# Mutating a nanobody against a CDGSH-type iron-binding zinc finger

The target is a CDGSH-type iron-binding zinc finger from Bacteroidota.

Target sequence: MSTTKLTINNNGSVKIEGDFEIVDKNGNAYGLQGRDVLTICRCGLSQNKPFCDGAHKGHFEHEAIAFDLPPKKVL

Starting nanobody, numbered sequentially along the chain: QVQLVESGGGLVQAGGSLRLSCAASGSLSDGDDVGWYRQAPGKQRELVAAIGGSGFTNYADSVKGRFTLSRDNAKNTVYLQMNSLKPEDTAVYYCNVEDGGDYWGQGTQVTVSS

Co-folded model of the target and the binder:
């Protein structure tokens, strides 16, 4: 079974692993060149957005600790 | 849970070259963000070079064209090739890997004499 896992790195990127597509605002896919693992910028500083190029290092602080989202409303 | 050990530092004449190595005790993933930092005495630690999990690189302006970051996943090792070294490059160089948390090596001293 193919799954997709997103890991929020402390002070850093989002790591995406598994079976996924990344599309732009028009629905066009970014070319992943066979990658099944990569990282996405969270800091806004990458020169290669949306992909991480390490620009966050030393400039972005976040301790990534999971919590529950608000409950969904049951209809 | 990743341990990092830097090596390859030393004394070199200006204009010379060194290759730093960062050996990881656990597996390095292509999806890990990796960087090299340096800290000179009395100065703040600064990012020198980074490679994101998507393969794009970022270099400090002061080292562009002279330093090259690379990775050898078969050896679980990250390299920093430093060419055309200047006295201003003198510092302790640290390897950093981000894989959930931040992991740092002990540092390796690079001294560039004129």
């Amino acid at each position: 079974m193919s799954t997709t896992k997103l890991t929020i790195n402390n002070n850093g990127s989002v790591k995406i692993e598994g079976d996924f597509e990344i599309v732009d605002k028009n629905g066009n896919a970014y070319g992943l060149q066979g990658r099944d693992v990569l990282t996405i910028c969270r800091c806004g500083l990458s020169q290669n957005k949306p992909f991480c190029d390490g620009a966050h290092k030393g400039h972005f602080e976040h301790e990534a600790i999971a919590f529950d989202l608000p409950p969904k409303k049951v209809l | 849970q990743v341990q990092l050990v830097e090596s390859g530092g030393g004394l070199v004449q200006a204009g010379g070259s060194l290759r730093l190595s960062c050996a990881a005790s656990g597996s390095l993933s292509d999806g890990d963000d990796v960087g090299w930092y340096r800290q000179a005495p009395g100065k703040q630690r600064e990012l020198v070079a980074a490679i994101g999990g998507s393969g794009f690189t970022n270099y400090a302006d002061s080292v562009k064209g002279r330093f090259t970051l690379s990775r050898d996943n078969a050896k679980n090792t990250v390299y920093l090739q430093m060419n055309s070294l200047k006295p201003e490059d003198t510092a302790v160089y640290y390897c950093n890997v981000e894989d959930g948390g931040d992991y740092w090596g002990q540092g390796t001293q690079v001294t560039v004499s004129s």

All structures and binding outcomes here are computational predictions, and none has been measured.

## Design 1: V34A/G101N

Pairing V34A in CDR1 with G101N in CDR3 improves predicted binding. The model cannot place the starting nanobody reliably, but now finds a pose with A34 at the edge of target K57 and N101 grazing target N10. These faint contacts explain little, and the pair alone cannot show which mutation matters. This becomes the working design.

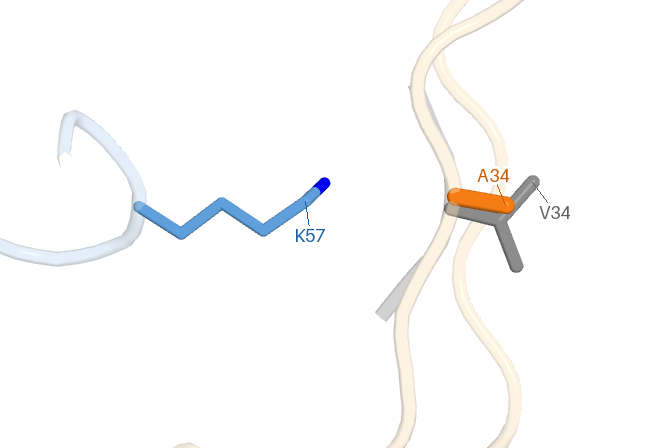
V34A near target K57, with the old side chain in gray, the new one in orange and the target in blue. Here and below, any dashes link polar atoms that lie close in one sampled model; a bond that most other predictions lack is treated as absent in the text.

## Design 2: G100R

G100R in CDR3 makes predicted binding stronger. Arginine retains glycine's backbone hydrogen bonds to target N9 and N10 and adds a side chain that rests against target T7. That packing may outweigh the loss of the salt bridge from binder D99 to target K15. G100R is carried forward.

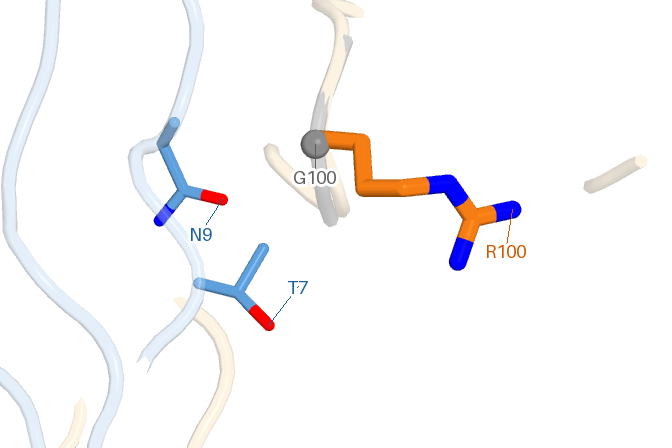
G100R with target T7 and N9.

## Design 3: N96Y

With N96Y in CDR3, predicted binding is essentially unchanged. Asparagine's hydrogen bond to target K57 gives way to tyrosine packing. The same lysine gains a salt bridge with binder D102 and contact with binder W104, while binder A50 leaves it and binder D33 leaves target H56. Gains and losses seem to cancel, and the working design keeps N96.

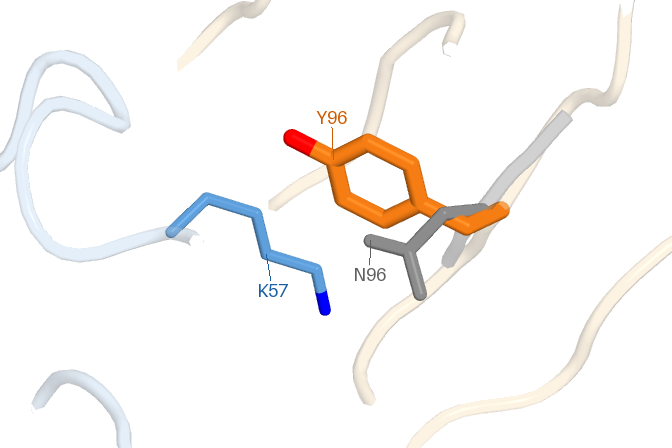
N96Y beside target K57.

## Design 4: D33Q

D33Q in CDR1 sharply reduces predicted binding. The aspartate hydrogen-bonds to target S13 and T39 and lies against T39 and H56. Glutamine, longer and neutral, instead bonds to the backbone of target G54. Binder L47 and A50 also lose their packing, and new hydrogen bonds from binder Y37 and E98 apparently cannot compensate.

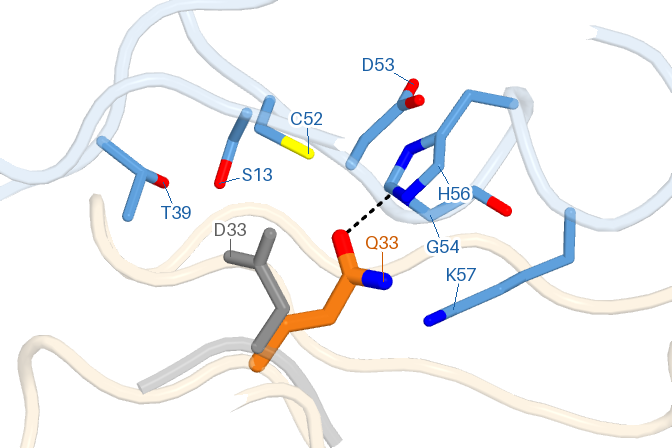
D33Q among target residues including S13, T39, G54 and H56.

## Design 5: D102Y

The CDR3 mutation D102Y leaves the nanobody far less likely to bind, by the model. D102 only brushes target N10 and N11, yet with tyrosine no reliable pose emerges. Lost charge or added bulk could be responsible, but the contacts do not settle it.

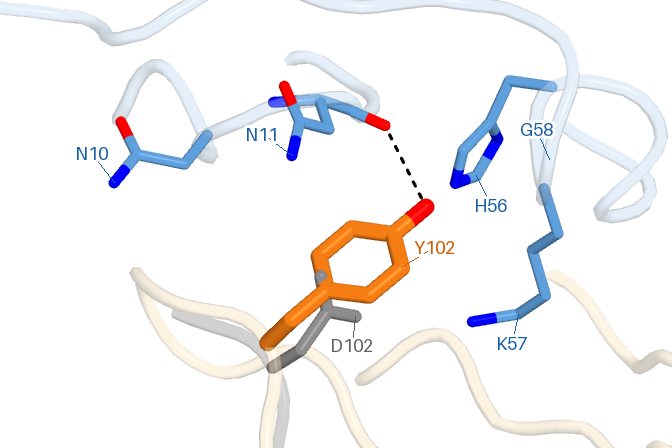
D102Y with target N10, N11, H56, K57 and G58.

## Design 6: G53S/R100F

Combining G53S in CDR2 with R100F in CDR3 makes predicted binding much weaker. In the working design, the G53 backbone bonds to target T39, and R100 engages target T7, N9 and N10. The double mutant has no dependable placement, and the blame cannot be assigned to either mutation alone.

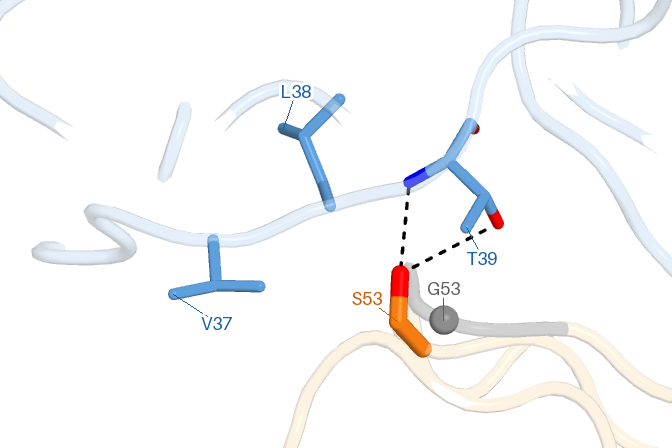
G53S alongside target V37, L38 and T39.

## Design 7: A34Q

A34Q in CDR1 weakens predicted binding. Alanine sits just within reach of target K57, whereas glutamine finds no consistent partner. Binder E98 and D102 gain contacts, but binder D33, L47 and A50 lose packing against target H56, K57 and G54, respectively. The larger side chain may be shifting its neighbours.

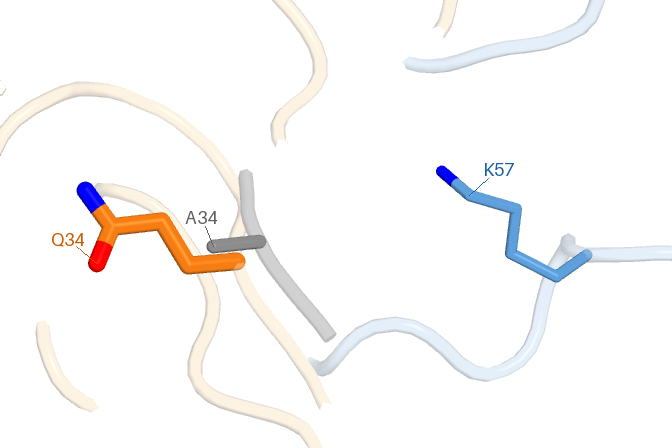
A34Q near target K57.

## Design 8: T57H

After T57H in CDR2, predicted binding is reduced. Threonine skims target D53, and histidine makes similarly marginal contact with target N48 and D53. Binder D99 even recovers its salt bridge to target K15, so the contacts leave this decline unexplained.

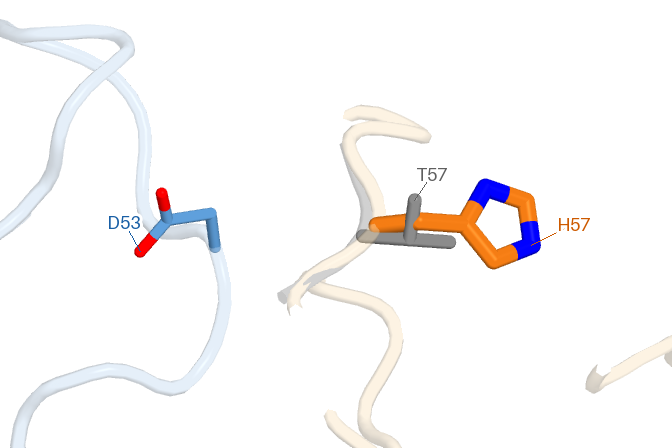
T57H beside target D53.

## Design 9: G53V

G53V in CDR2 gives a nanobody that the model finds less likely to bind. Valine settles against target V37, L38 and T39, but glycine's backbone hydrogen bond to T39 disappears. Next door, binder S54 loses its hold on target T39 and F51. A side chain here probably stops the loop from lying close to the target strand.

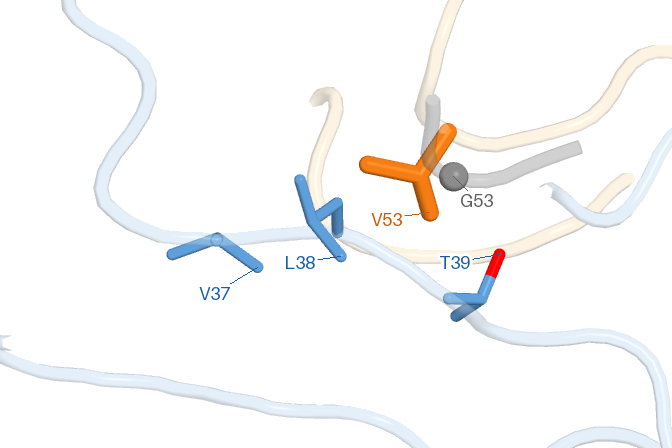
G53V with target V37, L38 and T39.

## Design 10: D33F

With D33F in CDR1, predicted binding falls steeply, and the model no longer settles on a complex. Phenylalanine cannot reproduce aspartate's hydrogen bonds to the hydroxyl-bearing target residues S13 and T39, and its ring is probably too large for the site.

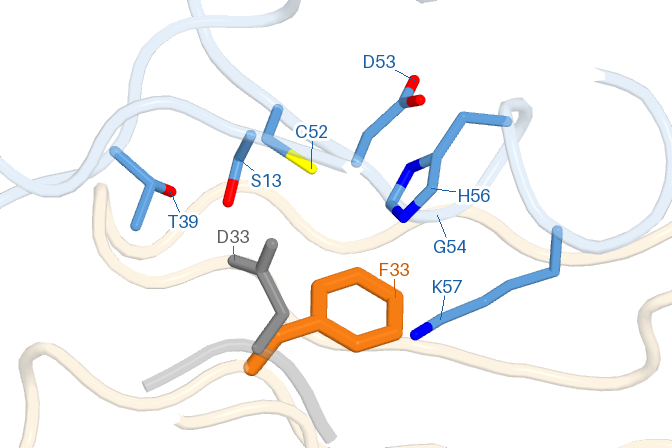
D33F amid target residues including S13, T39, C52 and H56.

## Design 11: G53R

G53R in CDR2 reduces predicted binding. Arginine preserves the backbone bond to target T39 and lies along target V37 to T39, but brings a positive charge near target K15. Although binder D32 gains contacts, binder S54 again lets go of target T39 and F51. Valine causes that same loss, which suggests that bulk is the shared problem.

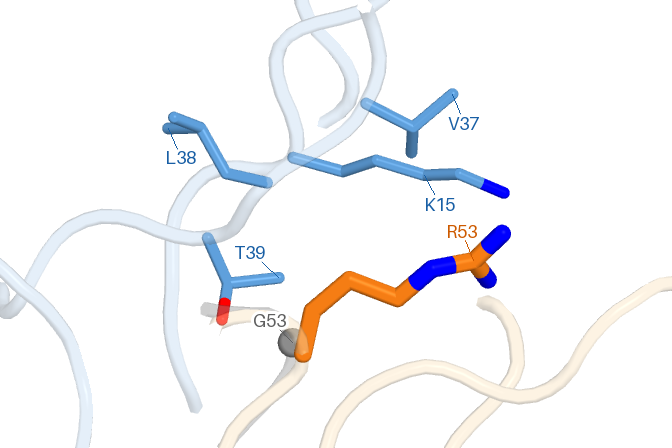
G53R with target K15, V37, L38 and T39.

## Design 12: A34V

Reverting CDR1 with A34V makes predicted binding far weaker. Alanine's light touch on target K57 is replaced by no credible pose at all. This isolates part of the first design: A34 matters even with N101 and R100 present. Since glutamine also fares worse, small size is the likely requirement.

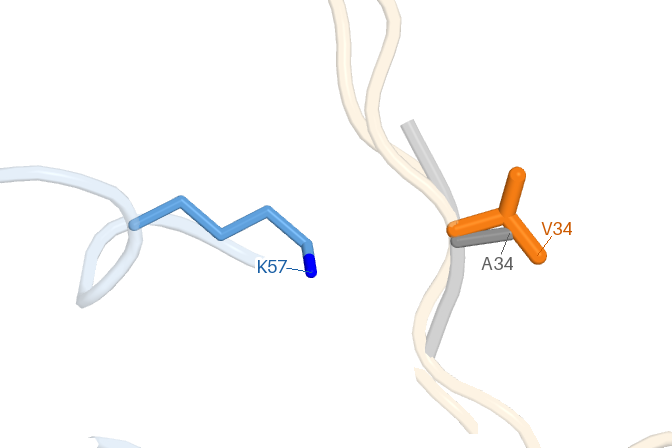
A34V near target K57.

## Design 13: R100K

The conservative CDR3 mutation R100K weakens predicted binding. Lysine keeps the charge and the backbone bonds to target N9 and N10, but gives up the contact with target T7. The salt bridge from binder D99 to target K15 returns without rescuing it. Arginine's broad, flat guanidinium group may suit this surface better.

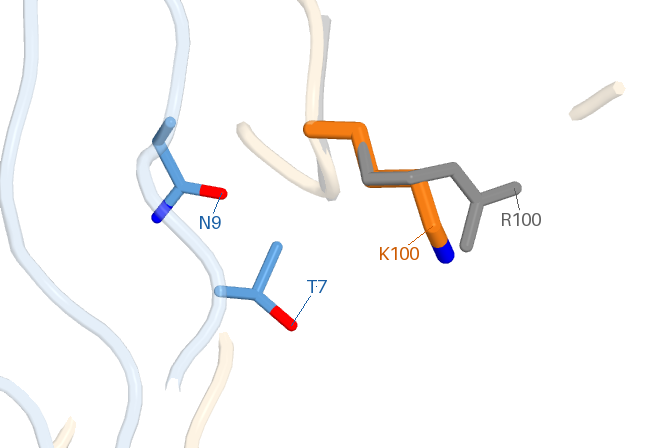
R100K with target T7 and N9.

## Design 14: D33E

D33E in CDR1 greatly reduces predicted binding. Glutamate still hydrogen-bonds to target S13 and T39, trading contact with target H56 for C52, and binder N58, D99 and N101 all gain interactions. These contacts do not account for the drop. With glutamine and phenylalanine also faring badly, a reasonable inference is that the site needs aspartate's short reach.

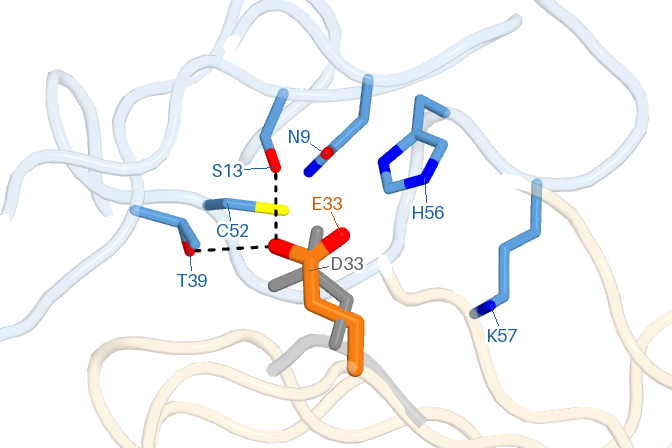
D33E with target residues including S13, T39, C52 and H56.

## Design 15: S54A

S54A in CDR2 strengthens predicted binding. Alanine keeps the backbone bond to target R35 and the contact with target F51, while shedding serine's hydrogen bond to the target T39 backbone. Binder D33 also picks up target C52. A nonpolar methyl may be a better neighbour for the F51 ring than a hydroxyl. S54A joins the working design.

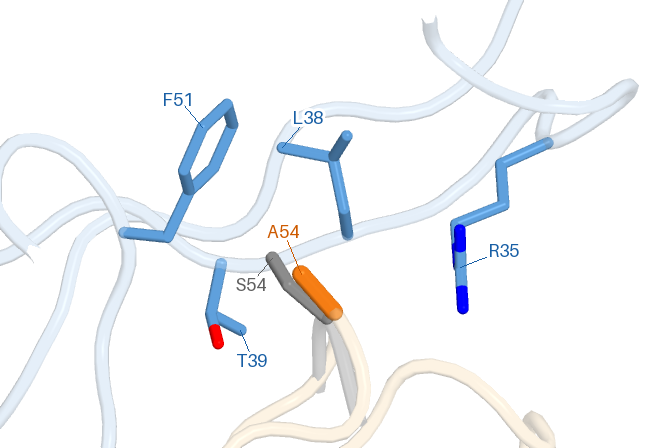
S54A with target R35, L38, T39 and F51.

## Design 16: N96T

With N96T in CDR3, the model rates binding much less likely. Asparagine hydrogen-bonds to target K57, which threonine hardly reaches. Binder L47 and A50 also come away from that lysine, and binder D33 from target H56. The short, branched side chain seems to leave K57 poorly supported.

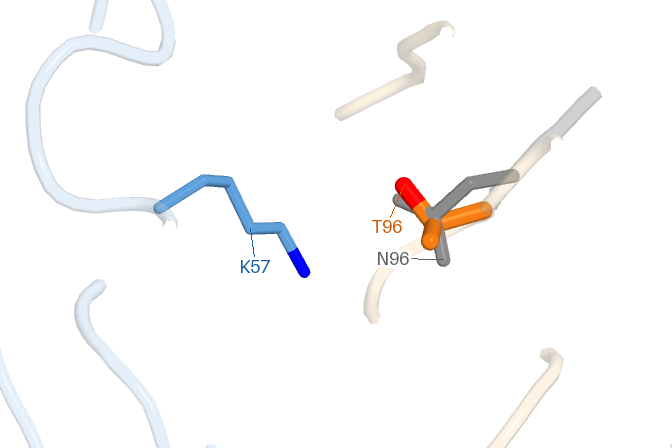
N96T beside target K57.

## Design 17: N58P

N58P in CDR2 leaves predicted binding much weaker. Both residues rest against target D53, so the differences lie elsewhere: binder D33, L47 and A50 lose packing around target G54 to K57, while binder N96 and E98 gain contacts. Proline restricts the backbone and lacks an amide hydrogen, so it may distort this part of the nanobody.

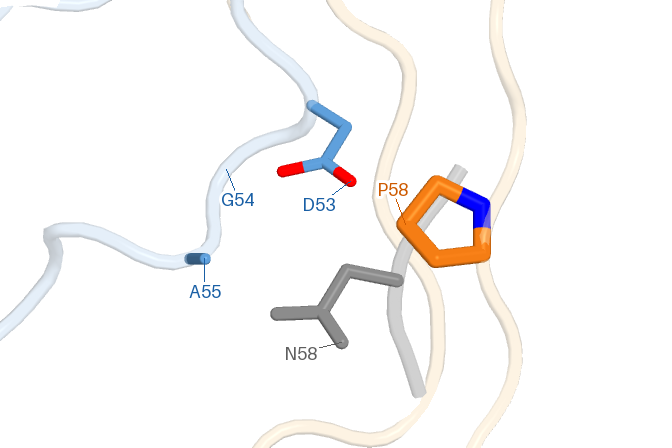
N58P with target D53, G54 and A55.

## Design 18: N96Y

N96Y in CDR3, now made with A54 present, improves predicted binding. As before, tyrosine replaces the hydrogen bond to target K57 with packing, and binder D102 forms a salt bridge to that lysine. Binder D33 and A50 again lose target H56 and K57, respectively. An aromatic ring suits lysine's long chain, but such similar contacts do not explain why the mutation helps only now. N96Y is kept.

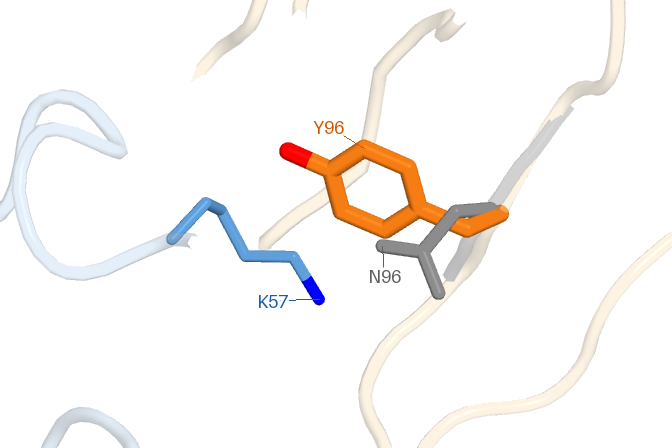
N96Y next to target K57.

## V34A/S54A/N96Y/G100R/G101N

The best design overall carries these mutations. Its predicted binding is far stronger than the starting nanobody's, and its interface is modelled with confidence.

Final sequence: QVQLVESGGGLVQAGGSLRLSCAASGSLSDGDDAGWYRQAPGKQRELVAAIGGAGFTNYADSVKGRFTLSRDNAKNTVYLQMNSLKPEDTAVYYCYVEDRNDYWGQGTQVTVSS

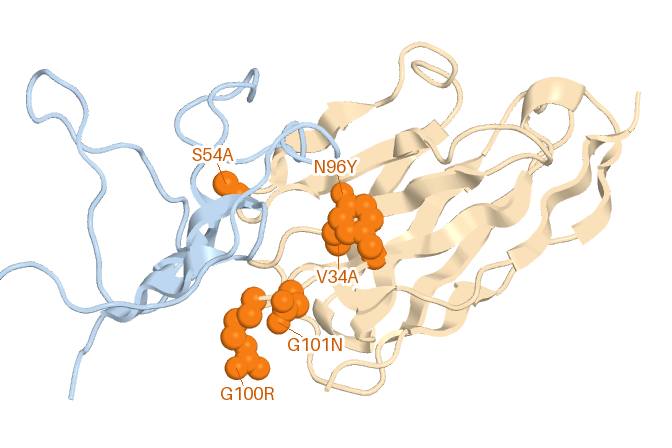
The whole final complex, with the target in pale blue, the binder in pale orange and side chains that differ from the start as orange spheres.

## What this target wants from a binder

In CDR1, the predictions favor aspartate at 33, hydrogen-bonded to target S13 and T39, with a small alanine at 34. In CDR2, they favor glycine at 53 against the target T39 strand and alanine at 54 beside target F51, which binder F56 also covers.

In CDR3, they favor surrounding target K57 with aromatic and acidic side chains: binder Y96, E98 and D102, helped by framework Y37. Binder D32 and D99 likewise pair with target K15. The backbone at binder position 100 holds target N9 and N10, and arginine is the preferred residue there, although its contact with target T7 is absent from the final model.

The predictions argue against larger side chains at binder positions 33, 34 and 53, and against histidine at 57, proline at 58, threonine at 96 and tyrosine at 102. Where CDR1 and CDR2 lie close to this target, compact residues tend to fare better, even when a larger one adds contacts.